The target is an EVE domain-containing protein from Actinomycetes, possibly just one domain of it: MPAVLTTYNAVTNDAQANLRWGIRKGRWGLPRLPINSDTGTNFSWHILGTKAKGLPHGPRAQRDIWVTGNIDLHLFKVTTPLQKYDEPFWPDEVAAGKVIYPYRFDIELVSQAAQIPTAFDDPIPERLSNGIRVGATGGPSIVSVSETQLEDLLAFMRRNNQ

The starting binder is a helical minibinder of 85 residues: MEDDEPEIETVEEAVEALKAALRRLEGPDADTSEAEEAMRFVAEVFEKLGGAGEFPRNIAEELGDGEAKVQFVLSYLRAAVDQFQ

Predicted starting complex, target first:
């Protein structure tokens, strides 16, 4: 069964700069290991949710994402195992002179979708939506999905391609 | 004076504890007090498993203030149970 790393990144300015850098350089990173272990640290796909542009920022923004918010989605194919690194790589790491995201893997951007309502329950597999919600509120997680569920995700992303 | 936290040492124990909390909240007499307890419990489970508990604790406080809904807690608790199975 395909294993998908689900993550969420709420920081707007640094997050956008880091996302552009990661896409350009083909690498992503985590500040800690994924919190669920039903598939260990092996995954072939990574879906990243981010706060949609123009949404409110402030207290309780995470709850608002779950109730009335929109998120942007990026789907990556993962091409190397997760490994630990000890050098700055992303713009915020370089600026701070320290490692913030030591757990890294190589990526290729497959698709992206913008302004997806967080309350949708339609073609994206529920396990993936739940993983993004846990990623926004507890930490990154790895979920196993069927080949059919992965195909449904890909079809959803194509319909909403931005 | 010291309270023992739930004894959760494995993912399997965490799942069973979360399912029990969900069953109580799905009951016909569930109220905001039970939703508040459930969110504090989710925070403890996440932290024992290496995650972060700040968000579920914030929701528990919002329930106490009347600013959050029990239906949101049900949805969130179902998502948490799903992620560990």

The site we are looking at has a loop running through Ile35 and Asn36, with Asp38 just beyond it. It also includes a helical stretch bearing Arg63 and Trp66, and another running from Arg127 through Asn130 and Val134 to Thr137, followed by Gly138. All the structures and outcomes here come from computation, and none from experiment. Each mutant is made from the best binder so far, which we call the reference, and compared with it. We begin with the starting binder, which has no reliably predicted position on the target.

Our first mutant has glycine in place of Glu62, in the binder's third helix, and it ranks lower. Neither version docks convincingly, so contacts cannot explain the difference, although glycine does tend to destabilize helices. Glu62 stays.

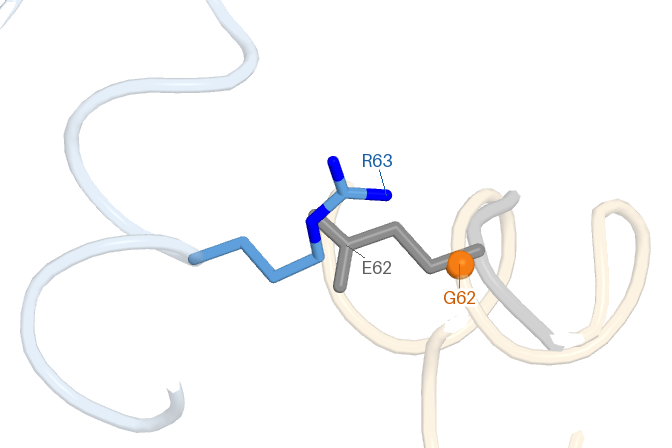
Glycine in place of Glu62 near target Arg63, with the old binder overlaid on the new pose, the old side chain in gray, the new residue in orange and the target in blue. Only one of the repeated predictions is pictured each time, with dashes for its possible hydrogen bonds; the text counts only contacts that most of the models share.

Next come valine in place of Ala79 and alanine in place of Gln83, both in the fourth helix. This mutant outperforms the reference in silico, and we now have a well-defined complex. Val79 rests against the target's Trp66, Asn130 and Arg133, and Ala83 sits against Asn130. Adding nonpolar bulk at one position while trimming a long polar side chain a turn away may let the helix lie closer, though we cannot divide the credit. Both substitutions are carried forward.

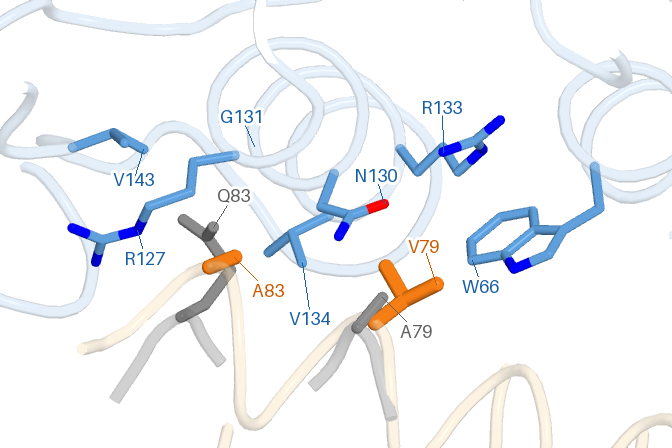
Valine in place of Ala79 and alanine in place of Gln83, with target Trp66, Asn130, Arg133 and Val134.

With leucine in place of Phe46, in the second helix, and histidine in place of Asp82, in the fourth, the binder ranks far lower. In the reference, Phe46 lies against target Gly138, while Asp82 hydrogen-bonds to Asn130 and makes a backbone hydrogen bond with Arg127. The mutant has no dependable binding position. Losing either the flat ring or the compact carboxylate could be responsible, and we keep both original residues.

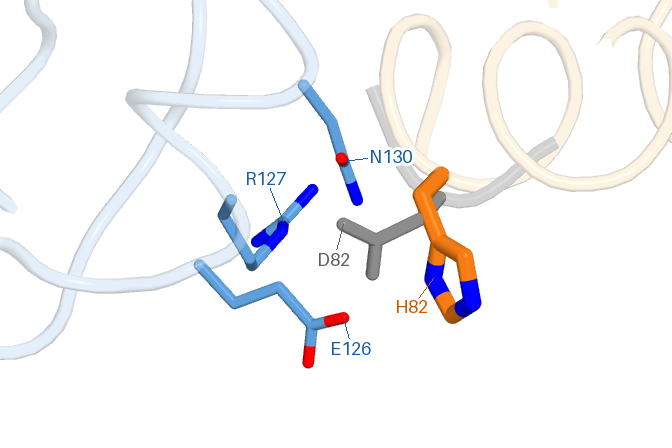
Histidine in place of Asp82, overlaid on the reference pose, with target Glu126, Arg127 and Asn130.

In the first helix, serine in place of Val11 is predicted to boost binding. Valine touches the target's Asn36 and Asp38 and has a backbone hydrogen bond with Asp38. Serine preserves that bond and adds another to the same residue. A small hydroxyl is probably a better neighbor for a carboxylate than valine's methyl groups are. This mutant becomes the reference.

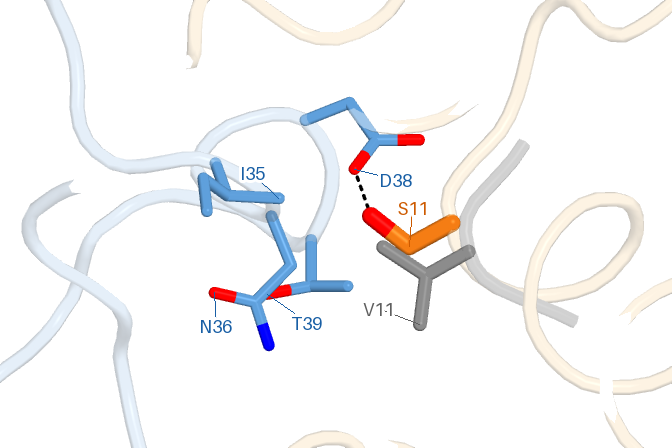
Serine in place of Val11, with target Ile35, Asn36, Asp38 and Thr39.

Tryptophan in place of Glu62 underperforms in silico by a wide margin. In the reference, the glutamate forms a salt bridge with target Arg63. A bulky, neutral indole cannot supply that charge pairing, which may be why the mutant no longer settles on the site. We keep the glutamate.

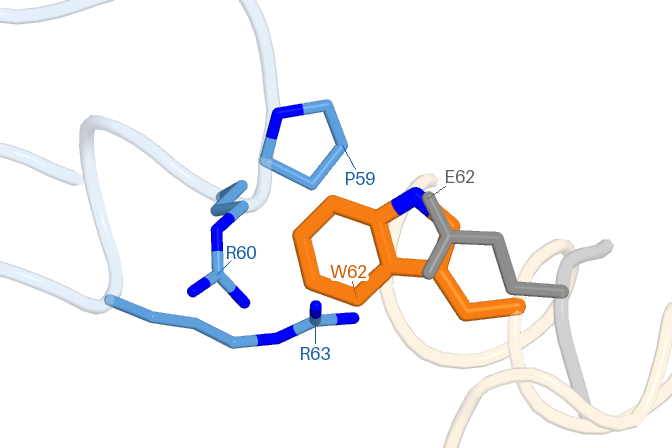
Tryptophan in place of Glu62, overlaid on the reference pose, with target Pro59, Arg60 and Arg63.

Now take tryptophan in place of Gly51, in the loop after the second helix, together with glutamate in place of Asp82. The pair is predicted to diminish binding sharply, and the docking becomes uncertain. Gly51 only grazes the target's Arg32, Ile35 and Gly138, and there may be no room there for a large ring. Asp82 has a salt bridge to Arg127 alongside its hydrogen bonds, and glutamate, though equally charged, reaches one carbon farther. Either could spoil the fit, and neither is retained.

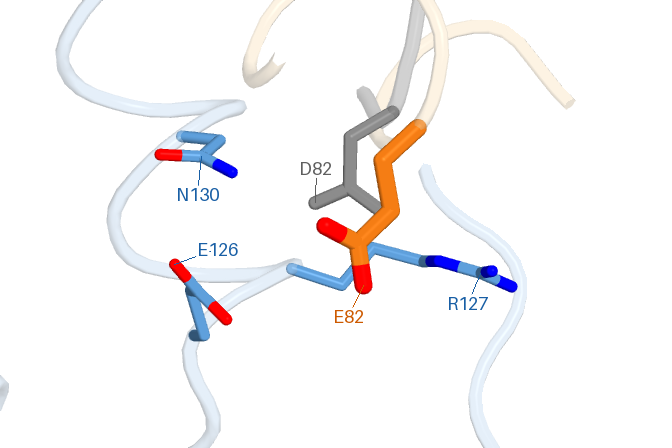
Glutamate in place of Asp82, overlaid on the reference pose, with target Glu126, Arg127 and Asn130.

Combining leucine in place of Phe46 with tryptophan in place of Glu62 gives a mutant that ranks much lower. The reference's contact with target Gly138 and its salt bridge to Arg63 give way to an unresolved complex. Since the tryptophan does comparable damage alone, we learn little about the leucine, and the reference stands.

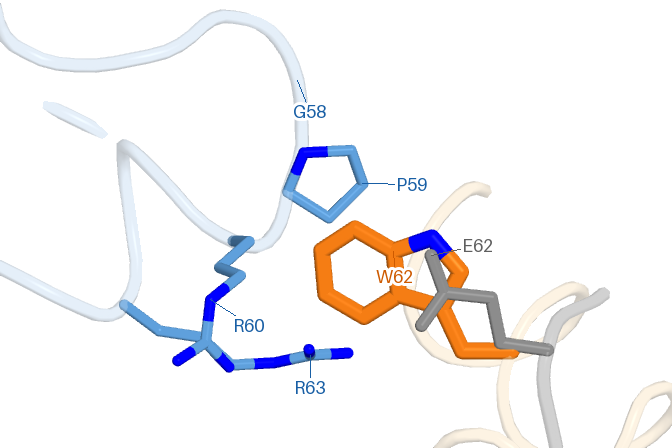
Tryptophan in place of Glu62 in the double mutant, overlaid on the reference pose, with target Pro59, Arg60 and Arg63.

Glutamate in place of Leu49, in the second helix, is predicted to diminish binding greatly. The leucine nestles against target Ile35, and with glutamate there the binder finds no stable placement. The likely reason is that a charged group gives up water at this hydrophobic spot and gets no partner in return. Leu49 stays.

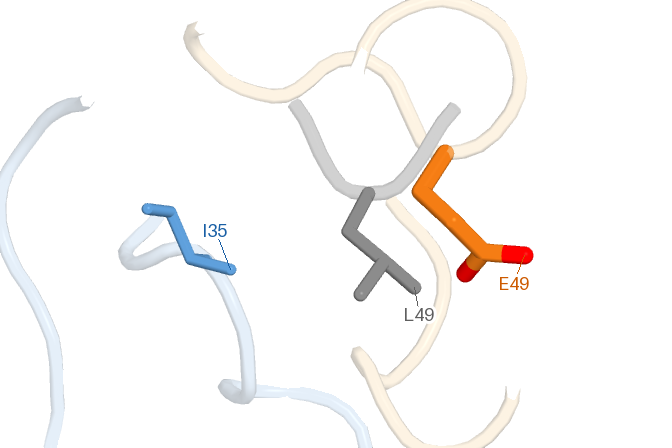
Glutamate in place of Leu49, overlaid on the reference pose, with target Ile35.

Near the end of the fourth helix, methionine in place of Phe84 far outperforms the reference in silico. Phenylalanine touches both Ile35 and Val134 of the target. Methionine keeps only Ile35, but the binder's Phe46 and Ala83 now reach Val134. Replacing a rigid ring with an aliphatic side chain may let these neighbors close in on the target. We carry Met84 forward.

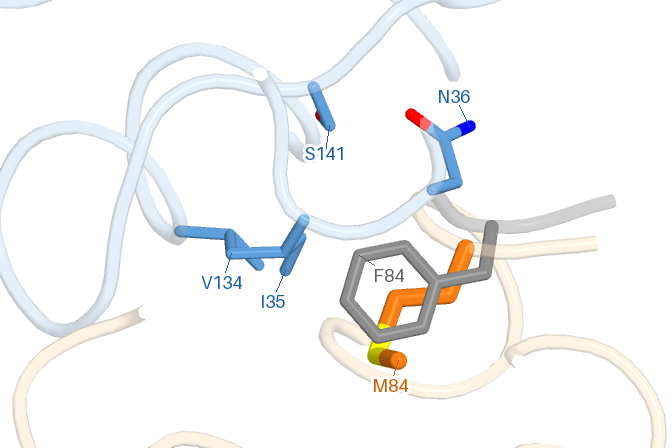
Methionine in place of Phe84, with target Ile35, Asn36, Val134 and Ser141.

Phenylalanine in place of Tyr76, also in the fourth helix, ranks far lower. Both rings lie against the target's Trp66 and Thr137, but only tyrosine hydrogen-bonds to Thr137. The substitution removes just the hydroxyl, so this is good evidence that the bond matters in the model. The tyrosine remains.

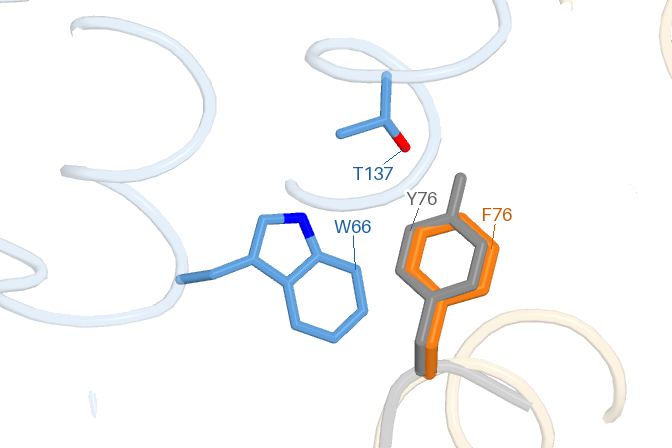
Phenylalanine in place of Tyr76, with target Trp66 and Thr137.

The next mutant carries aspartate in place of Asn58, in the third helix, and isoleucine in place of Val81, in the fourth, and it ranks higher. Neither original residue touches the target consistently. Ile81 does not either, and Asp58 merely brushes Pro59. Elsewhere, the binder's Glu62 regains its salt bridge to target Arg63, which had lapsed, while Phe46 loses touch with Val134. Extra negative charge near the arginine might help, but direct contacts explain little, and neither substitution is tested alone. Both enter the reference.

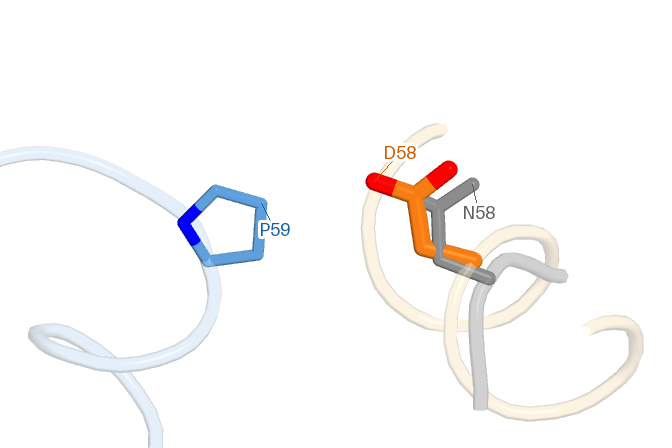
Aspartate in place of Asn58, with target Pro59.

Glutamate in place of Phe46, paired with isoleucine in place of Met84, strongly underperforms in silico. In the reference, both positions meet target Ile35, and Phe46 also covers Gly138. The mutant cannot be placed with any certainty. A charge on this nonpolar patch is a plausible cause, but the branched isoleucine could also fit poorly. We keep neither.

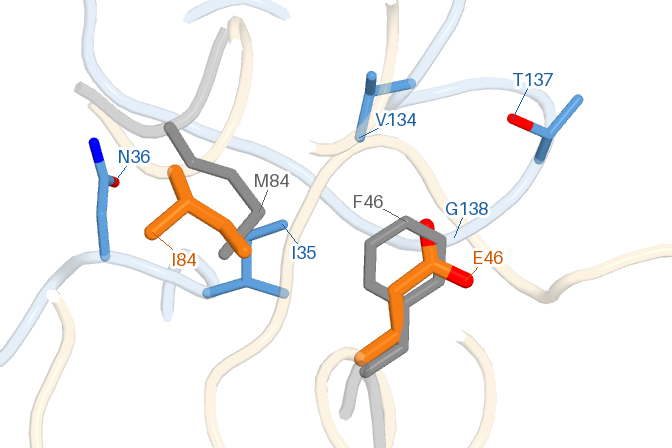
Glutamate in place of Phe46 and isoleucine in place of Met84, overlaid on the reference pose, with target Ile35, Val134 and Gly138.

With leucine in place of Gly51 and glycine in place of Ala83, the prediction is for greatly diminished binding, again without a clear docking position. Leucine adds bulk where the loop skims the target's Arg32, Ile35 and Gly138. Glycine removes the methyl group that meets Asn130 and Val134, and may loosen the helix too. We cannot separate these effects, and the reference is unchanged.

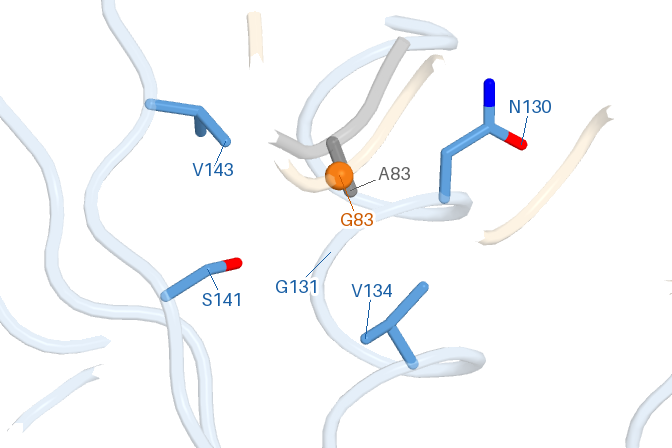
Glycine in place of Ala83, overlaid on the reference pose, with target Asn130, Gly131 and Val134.

A mutant with aspartate in place of Gly51 and glutamate in place of Tyr76 ranks much lower and has no settled orientation. The loop gains a charge close to target Ile35, while position 76 loses the side chain that lies on Trp66 and bonds to Thr137. Given what removing the hydroxyl alone does, the loss of tyrosine could be enough to explain this. Both substitutions are dropped.

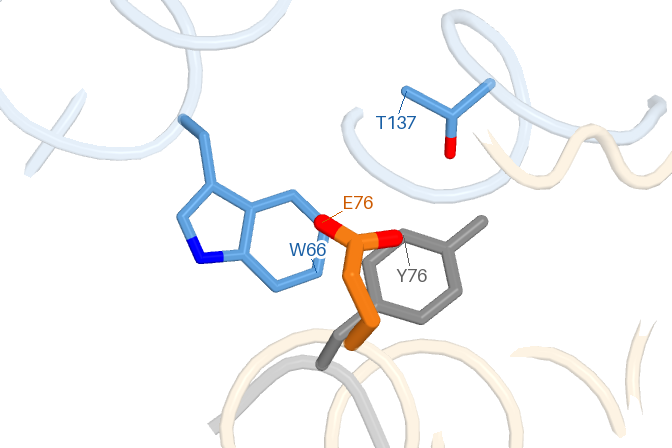
Glutamate in place of Tyr76, overlaid on the reference pose, with target Trp66 and Thr137.

Alanine in place of Met84 underperforms heavily in silico. Where methionine presses against target Ile35, alanine only just reaches Ile35 and Asn36. The binder's Gln85 shifts its backbone hydrogen bond from target Arg127 to Asn36, and Phe46 returns to Val134. Alanine appears too small to fill the space, so we keep methionine.

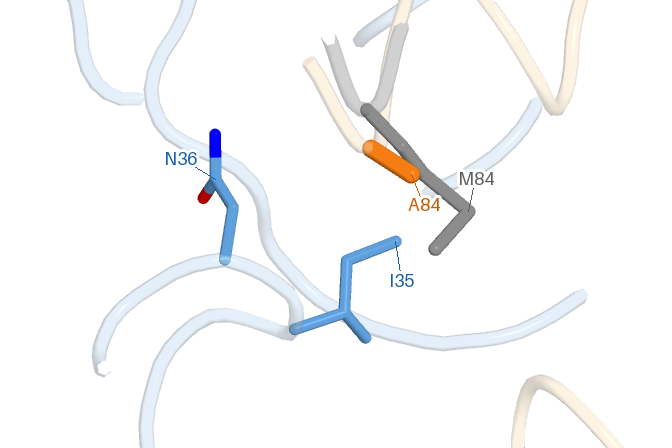
Alanine in place of Met84, with target Ile35 and Asn36.

Leucine in place of Met84 ranks about level with the reference. It makes the same contact with target Ile35. Alongside the phenylalanine and alanine results, this suggests that a medium-sized aliphatic side chain is what counts, with no special need for sulfur. Methionine stays.

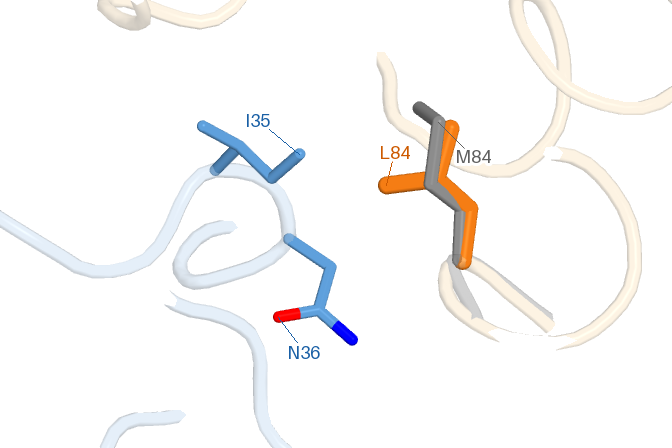
Leucine in place of Met84, with target Ile35 and Asn36.

Valine in place of Ala80, in the fourth helix, leaves predicted binding essentially unchanged. Alanine scarcely reaches target Val134, whereas valine makes full contact, and the binder's Phe46 meets Val134 as well. Extra packing here evidently need not bring a benefit, and Ala80 is retained.

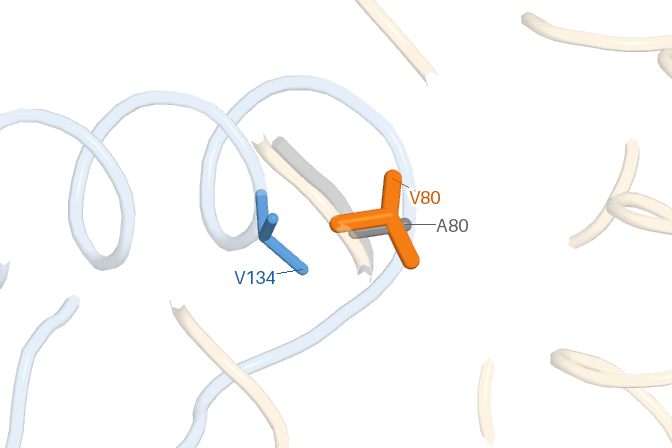
Valine in place of Ala80, with target Val134.

The best design overall is therefore the one that combines Ser11, Asp58, Val79, Ile81, Ala83 and Met84. It ranks far higher than the starting binder, and its interface is predicted with confidence.

Its sequence is: MEDDEPEIETSEEAVEALKAALRRLEGPDADTSEAEEAMRFVAEVFEKLGGAGEFPRDIAEELGDGEAKVQFVLSYLRVAIDAMQ

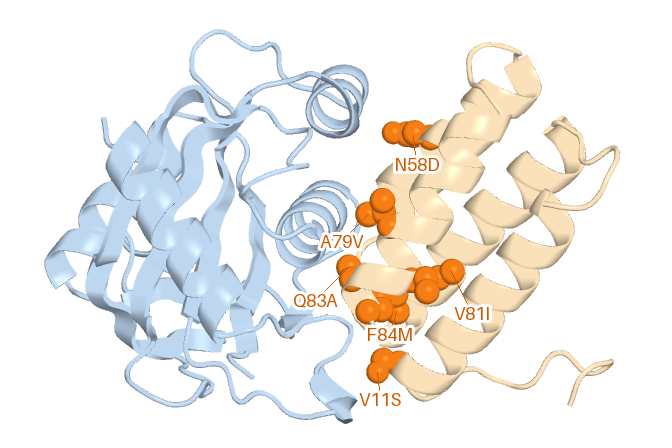
The whole final complex, with the target in pale blue, the binder in pale orange and the side chains that differ from the start as orange spheres.

So what does this target want from a binder? The predictions favor hydrophobic cover for target Ile35, supplied by the binder's Phe46, Leu49 and a methionine or leucine at position 84. They also favor a nonpolar face toward target Trp66, made of Phe72, Tyr76 and Val79, with the tyrosine hydroxyl bonded to Thr137 and a small Ala83 against Asn130 and Val134. The binder's Phe55 adds contact with target Gln62 and Thr137, and the backbone of Ala52 bonds to that of Gly138, though neither position is varied here.

Around these patches, the predictions favor matched polar partners: Ser11 for target Asp38, Glu62 for Arg63, and Asp82 for Arg127 and Asn130. They argue against a charge at position 49, a ring or a very small side chain at 84, glycine or tryptophan at 62, and losing the hydroxyl at 76. Keeping Phe46, Gly51, Asp82 and Ala83 also looks prudent, although their replacements rank lower only in combination with other substitutions, so the case for each is less certain.